Target, an F5/8 type C domain-containing protein from Patiria miniata: MDLTHQFKVMPRFPPTAECSEPLGMEDGTIPDDHITASSFVDLSCCTPQKGRLNSGGAWVPWRNEGSWIEVDLANSCVVSGVITKSRRNSAYPGYVTKYKVAFRNQSTSDSTYVTDANGNAKVFMGNTDGHTPVTNMLDQSVVATVVRIEPTEWQRWVRLQFELLGCRRD

Starting design, a 64-residue minibinder: MKKYEMVLLLGGRRLRIPRFAKDEKRARWMAEQTIELAPYAKSPEHLKRVLKKMYGPNIIVIIQ

A model of the two together, with the target as the first chain:
């Protein structure tokens, strides 16, 4: 007897649902001191901690070029995706339109870029407005303790909230 | 680099911010960012410090 027939609207283990859970930016599971950035404007709106998805602010760096925001997941995780958005209700929305993702499996090791099919650092297509979240799934999940988002293009300025998608190992 | 000037009204006071940008589009984006960030400053002096760090040491901030 196949019990999955009773639950056909809820697949047993869909690939994205099983390893595409929020990793804790929005819900606060990731502590504030595990979220760091290259720089941030010294205003309450704009700290790395405001880079949590739906925070009421957003991370804003001092310089757009060469900026990054980084999350220490504490333990090795499978990372399968990224959600990005900007801050809602902005008269002059700034938002990240393209970004790269770097990762490392040990906090002290060098980071590696998520790559495209040609082996180059993948450029993800990000937000197209100041309020609509955009989800990007990685072509292949990575195993990471630390994940970094590096904006490469933006409208007006870098203003970023994000969430990581994946699952805990073990 | 070209010099541009932006004038803001902040709490009934005028704030004039000269800036240098590659072109008018970049200058407009800097002005728009300043408008979006100004409400989060605790004082005009705080805003001046933020703007000088953001746009460089050559920016002149005048509050009238």
């Amino acid at each position: 007897m196949d019990l999955t027939h009773q639950f056909k609207v809820m697949p047993r283990f869909p690939p994205t649902a099983e390893c595409s859970e929020p990793l804790g930016m929005e819900d606060g599971t990731i502590p504030d001191d595990h979220i760091t950035a290259s720089s941030f404007v010294d205003l309450s709106c704009c700290t790395p901690q405001k880079g949590r998805l739906n925070s009421g602010g957003a991370w804003v760096p001092w310089r757009n070029e060469g900026s990054w925001i980084e999350v220490d997941l504490a333990n090795s995780c499978v990372v399968s995706g990224v959600i990005t958005k900007s801050r809602r209700n902005s008269a002059y929305p700034g938002y990240v339109t393209k970004y790269k993702v770097a990762f490392r499996n040990q906090s002290t090791s060098d980071s590696t870029y998520v790559t495209d099919a040609n082996g180059n650092a993948k450029v993800f297509m990000g937000n197209t407005d100041g309020h609509t979240p955009v989800t990007n799934m990685l072509d292949q999940s990575v195993v990471a303790t630390v994940v970094r988002i590096e904006p490469t293009e933006w409208q007006r300025w870098v203003r970023l909230q994000f969430e990581l998608l994946g699952c805990r190992r073990d | 680099m070209k010099k541009y000037e932006m004038v803001l009204l902040l709490g009934g006071r005028r704030l004039r911010i000269p800036r240098f940008a590659k072109d008018e589009k970049r200058a407009r984006w800097m002005a728009e960012q300043t408008i979006e960030l100004a409400p989060y400053a605790k004082s005009p002096e705080h805003l001046k410090r933020v703007l000088k760090k953001m746009y460089g040491p050559n920016i002149i901030v005048i509050i009238q």

The site is built from target loops. The binder's first helix meets the target's aromatic Y92 and W157 and its basic R87, R156 and R159. The second helix lies against target V41, D42, W62 and R63, and both helices reach target L43. All structures and changes in binding described here come from computation, with no laboratory measurement behind them.

Each step makes substitutions in the working design, the best binder found up to that point.

## Step 1

E32->D/Y40->F/V50->N ranks lower than the starting design, which is kept. The variant cannot be placed reliably, so any explanation is an inference. Aspartate shortens the side chain that pairs with target R156, phenylalanine lacks the hydroxyl for bonding to target R87, and asparagine brings a polar group to target L43 and W62.

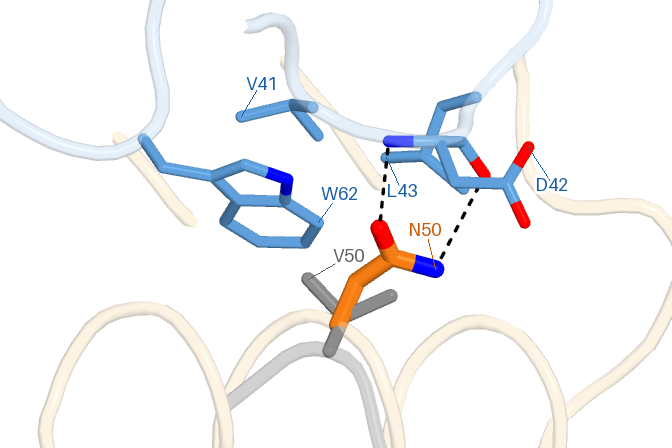
V50->N beside target V41, D42, L43 and W62, with the old side chain in gray, the new in orange and target residues in blue. Dashes in these pictures mark polar contacts in a single prediction; the text counts only contacts that most of the models share.

## Step 2

W29->I is predicted to improve binding and enters the working design. On the first helix, tryptophan rests against target R156, whereas isoleucine touches both R156 and W157. The smaller, branched side chain seems to fit this surface better.

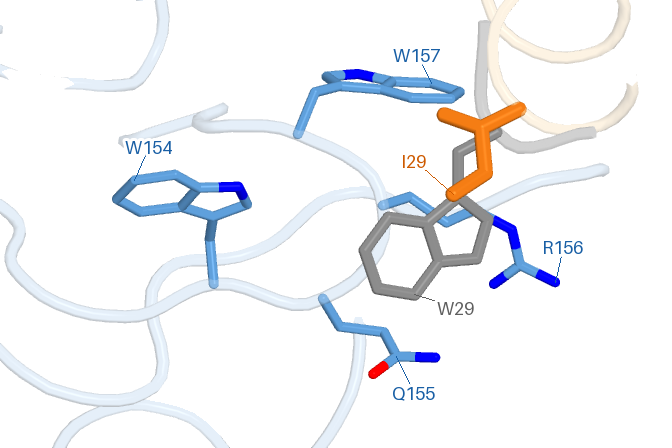
W29->I near target R156 and W157.

## Step 3

Q33->N/L37->F/V50->E comes out far behind, with no dependable binding geometry. In the working design, Q33 meets target W157, while L37 and V50 both lean on target L43. Crowding L43 with a ring, or placing a charge beside it, could spoil this hydrophobic packing.

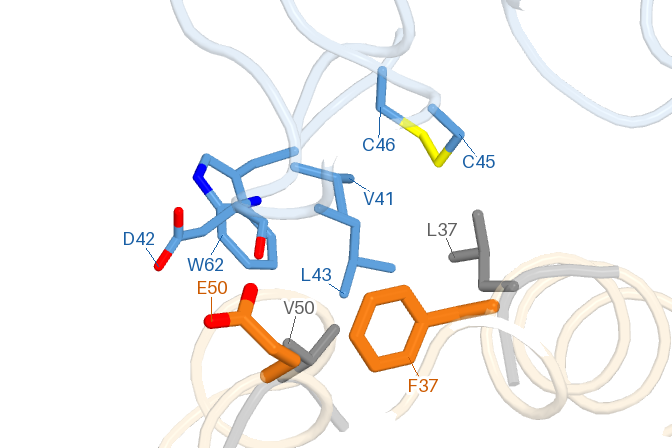
L37->F/V50->E overlaid on the earlier pose, near target L43, C45 and W62.

## Step 4

I29->E/Q33->R/Y55->F greatly underperforms in silico. Its placement is uncertain, but binder positions 29 and 33 both become charged where neutral side chains had covered target W157, a plausible cost. Binder Y55, on the second helix, has no stable contact to lose.

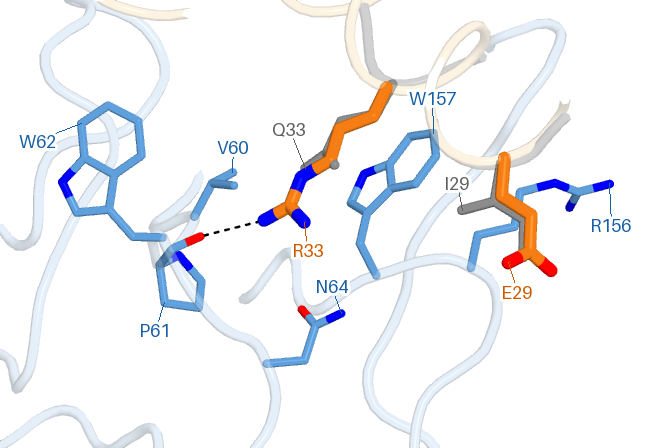
I29->E/Q33->R with target W62, R156 and W157.

## Step 5

Q33->I/A41->F/M54->W ranks far lower and gives no trustworthy complex. Binder M54 normally lies against target W62, and the binder's loop residue A41 grazes target L43. Large rings may not fit there, although the change at position 33, beside target W157, could also be responsible.

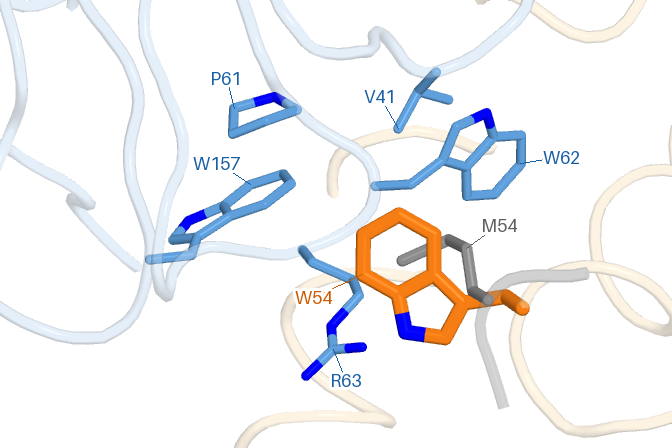
M54->W among target V41, W62 and R63.

## Step 6

E32->V/H46->Y/K53->L is predicted to impair binding severely. Valine cannot keep E32's salt bridge to target R156. The other substitutions alter second-helix residues that meet target D42, L43, W62 and R63, and with no reliable pose the cause stays open.

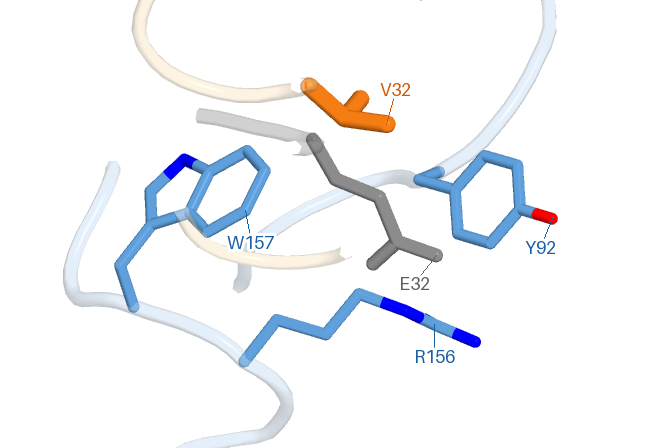
E32->V facing target Y92, R156 and W157.

## Step 7

G11->Q/H46->Q/L47->F comes out far ahead, and all three substitutions are carried forward. The contacts do not explain the gain. Binder H46 bonds to the backbone of target D42 and rests on L43, whereas Q46 only brushes them. Binder positions 11, in a loop, and 47, on the second helix, make no steady contact before or after.

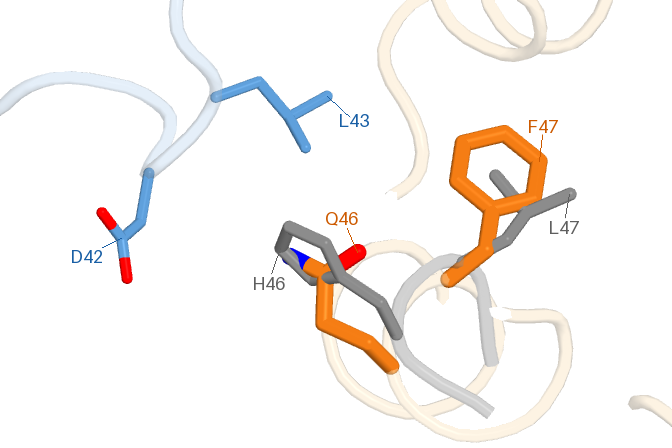
H46->Q/L47->F near target D42 and L43.

## Step 8

With E32->I/A41->V/Q46->W, the design ranks far lower and has no well-defined position on the target. The acid that pairs with target R156 is removed again. Added bulk at binder positions 41 and 46, both close to target L43, may compound the loss.

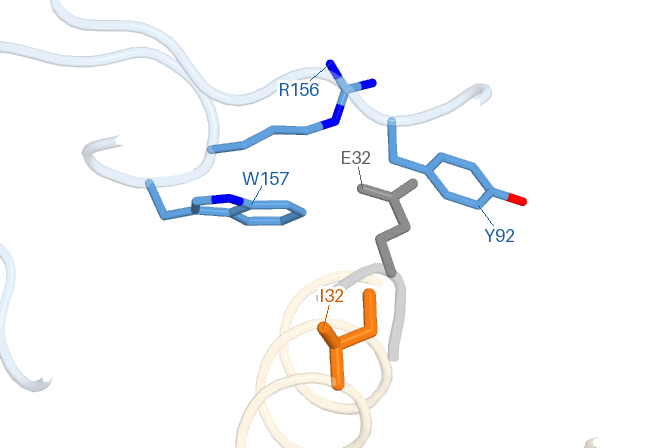
E32->I overlaid on the earlier pose, with target Y92, R156 and W157.

## Step 9

K3->R/L9->P/P18->I outperforms the working design in silico and replaces it. These positions lie in the binder's strands, and neither the old nor the new residues contact the target steadily. An indirect effect on the fold supporting the helices is possible, but the contacts offer no explanation.

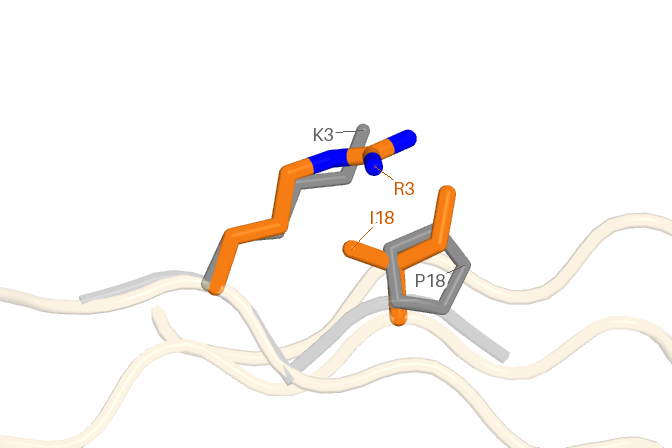
K3->R/P18->I, with no target residue close enough to show.

## Step 10

E32->L/L37->H/V50->Q falls far behind in the prediction. Leucine still touches target Y92 and W157 but loses the salt bridge to R156. Binder H37 only skims target L43, and Q50 abandons target L43 and W62 to bond with the backbone of D42. Binder I35 also loses target Y92, and E36 loses target S90. The new hydrogen bond apparently cannot repay these losses.

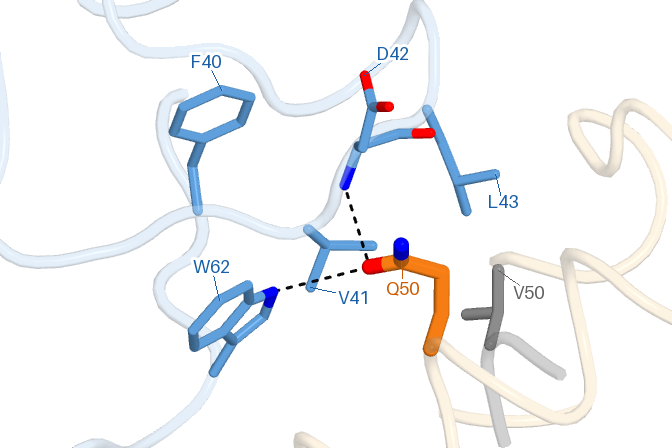
V50->Q beside target D42, L43 and W62.

## Step 11

R3->K/I29->E/T34->I ranks lower. Binder positions 3 and 34 remain off the interface, while glutamate at 29 leaves target R156 and scarcely reaches W157. Despite the nearby positive charge, this position seems better served by hydrophobic packing.

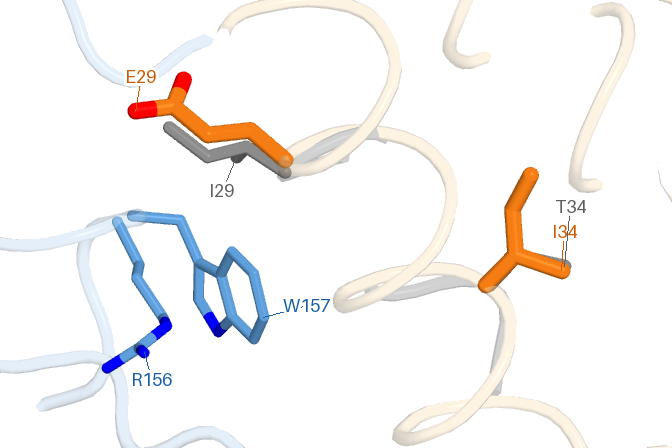
I29->E/T34->I with target R156 and W157.

## Step 12

Q11->N leaves the ranking about the same, so Q11 stays. Neither amide makes a lasting target contact from this binder loop, which fits the indifference to a shorter side chain.

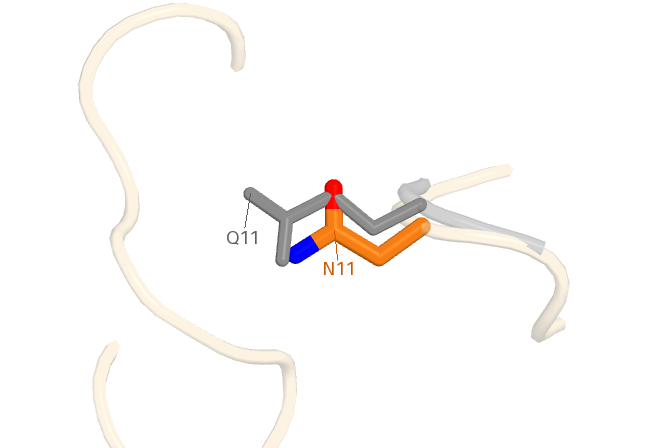
Q11->N, with no target residue within drawing range.

## Step 13

E36->L/Y40->F/K53->W is predicted to impair binding greatly. Binder E36 forms salt bridges with target R87 and R159, and hydrogen bonds with S90 and the backbone of A91 and Y92. Leucine retains packing against target Y92 and W157 but none of these polar bonds, probably a major cost. Binder F40 still covers target L43 and C45, while W53 gives up most contact with target W62 and the backbone bond to R63.

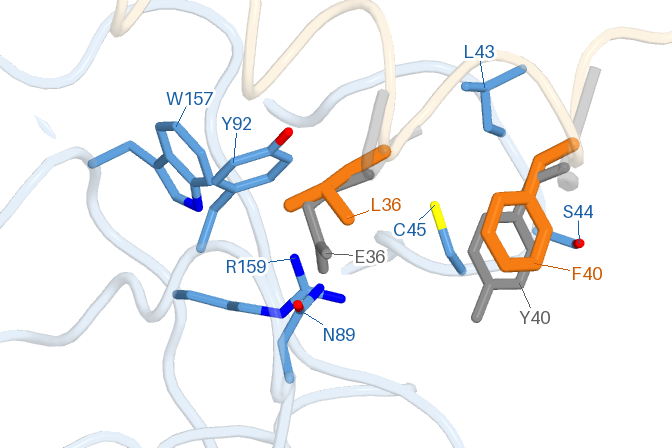
E36->L/Y40->F among target L43, C45, Y92, W157 and R159.

## Step 14

R3->K/I29->E/I35->E underperforms in silico. Glutamate at 29 again makes only glancing contact with target W157. Binder E35 gains a hydrogen bond to target Y92, but neighboring E36 loses its bond to that residue's backbone, so the added bond may be no more than an exchange.

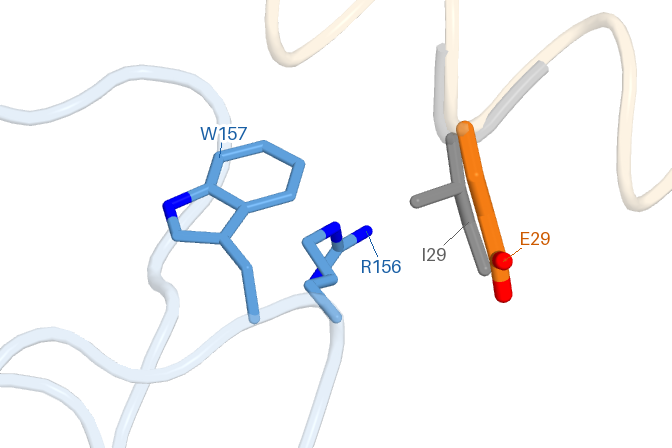
I29->E beside target R156 and W157.

## Step 15

Q33->Y/E36->L/F47->L ranks far lower. Tyrosine keeps target W157 and also reaches V60, while binder position 47 loses a faint touch on target L43. The likeliest cause is leucine at 36, which lies against target W157 and R159 but cannot reproduce glutamate's polar network.

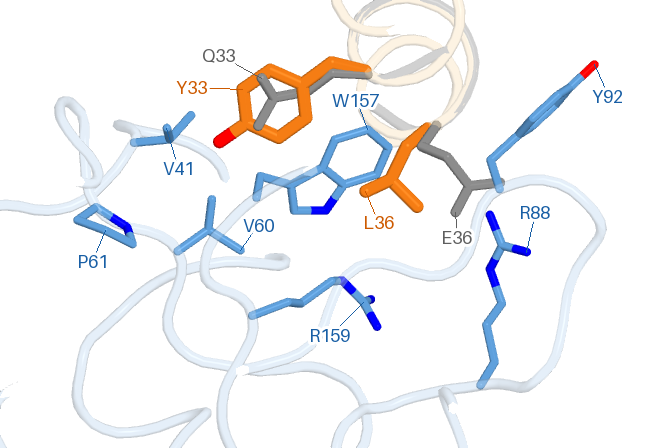
Q33->Y/E36->L with target V60, Y92, W157 and R159.

## Step 16

The prediction puts F20->K/Q33->E/V50->M far behind, without a credible pose. Binder F20 is a strand residue off the interface, so lysine there might disturb the fold. A charge beside target W157 and a longer side chain at target L43 and W62 are other possible causes.

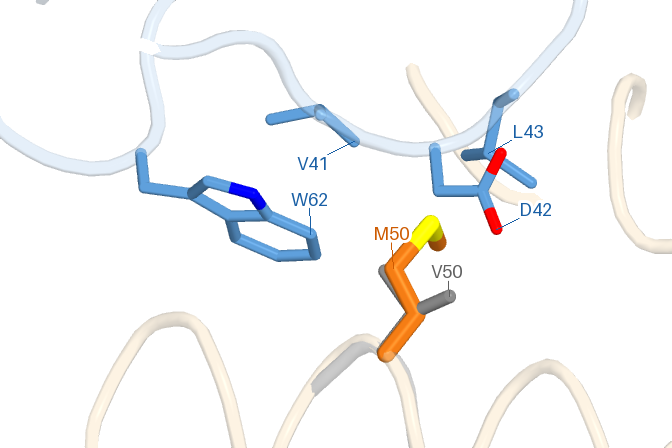
V50->M overlaid on the earlier pose, near target L43 and W62.

## Step 17

V50->M alone is predicted to impair binding. Methionine keeps target L43 but trades W62 for V41. On the other helix, binder E36 loses its bonds to the backbone of target A91 and Y92, suggesting that the longer side chain shifts how the binder sits. The decline is smaller than in step 16, so the other substitutions there probably add harm.

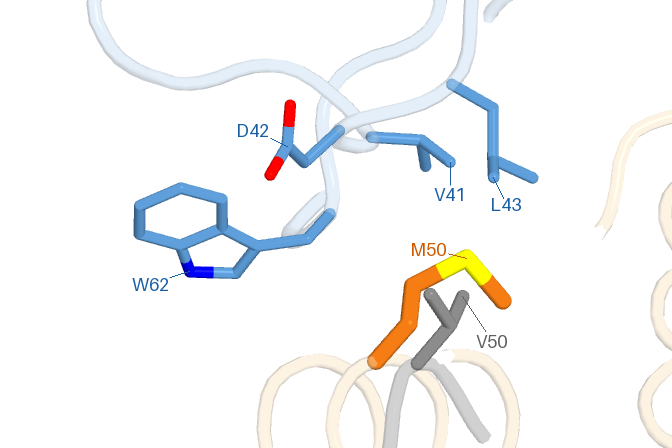
V50->M with target V41, D42, L43 and W62.

## Step 18

R3->K ranks about level, and R3 is retained. Neither side chain engages the target from this strand. Since the reversal has little effect, the gain in step 9 probably comes from L9->P, P18->I or both.

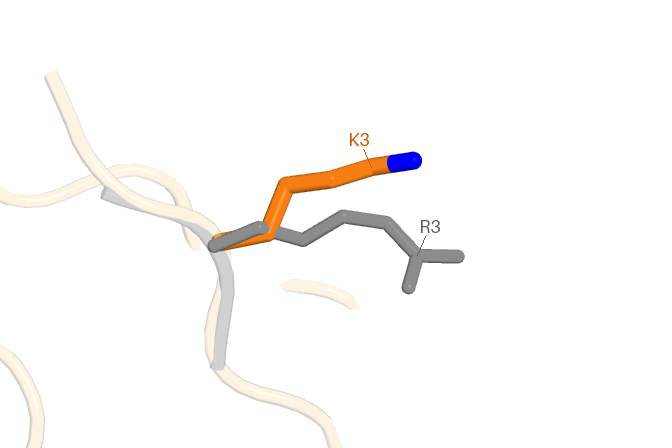
R3->K, with no target residue near enough to draw.

## Step 19

F47->L makes little difference in the prediction, and F47 stays. Its slight contact with target L43 disappears, while binder Q46 swaps a bond to the backbone of target D42 for packing against L43. Phenylalanine thus seems dispensable here, which points to position 11 or 46 for the gain in step 7 without separating them.

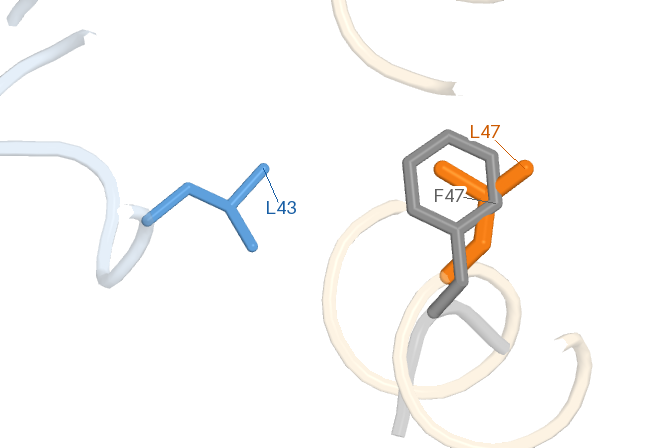
F47->L beside target L43.

## What the target favors

The best design is the one reached in step 9: MKRYEMVLPLQGRRLRIIRFAKDEKRARIMAEQTIELAPYAKSPEQFKRVLKKMYGPNIIVIIQ

It carries K3->R/L9->P/G11->Q/P18->I/W29->I/H46->Q/L47->F, ranks far higher than the start, and has a confidently predicted interface.

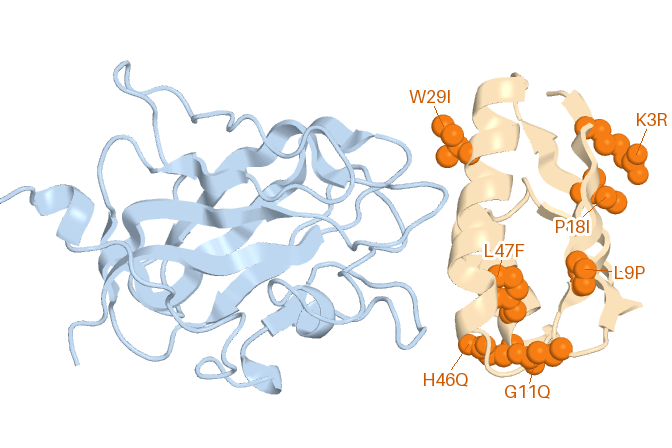
The final complex, with the target in pale blue, the binder in pale orange and side chains that differ from the start as orange spheres.

On the binder's first helix, the predictions favor glutamate at 32, paired with target R156, and at 36, linked to target R87, R159 and the loop from S90 to Y92. Around these acids they favor neutral packing residues: I29 and Q33 against target W157, I35 against target Y92, and L37 and an aromatic residue at 40 against target L43. On the second helix, they favor a compact valine at 50 against target L43 and W62, with K53 and M54 covering W62 and bonding through their backbones to target R63. Binder Q46 sits at the edge, by the backbone of target D42.

The predictions argue against replacing either acid with a hydrophobic residue, putting glutamate at 29, or making position 50 longer or polar. Only the preferences for isoleucine over tryptophan at 29 and valine over methionine at 50 are isolated by single substitutions; the rest are inferred from combined changes and contacts. Positions away from the target also deserve attention, since they can improve predicted binding without touching it.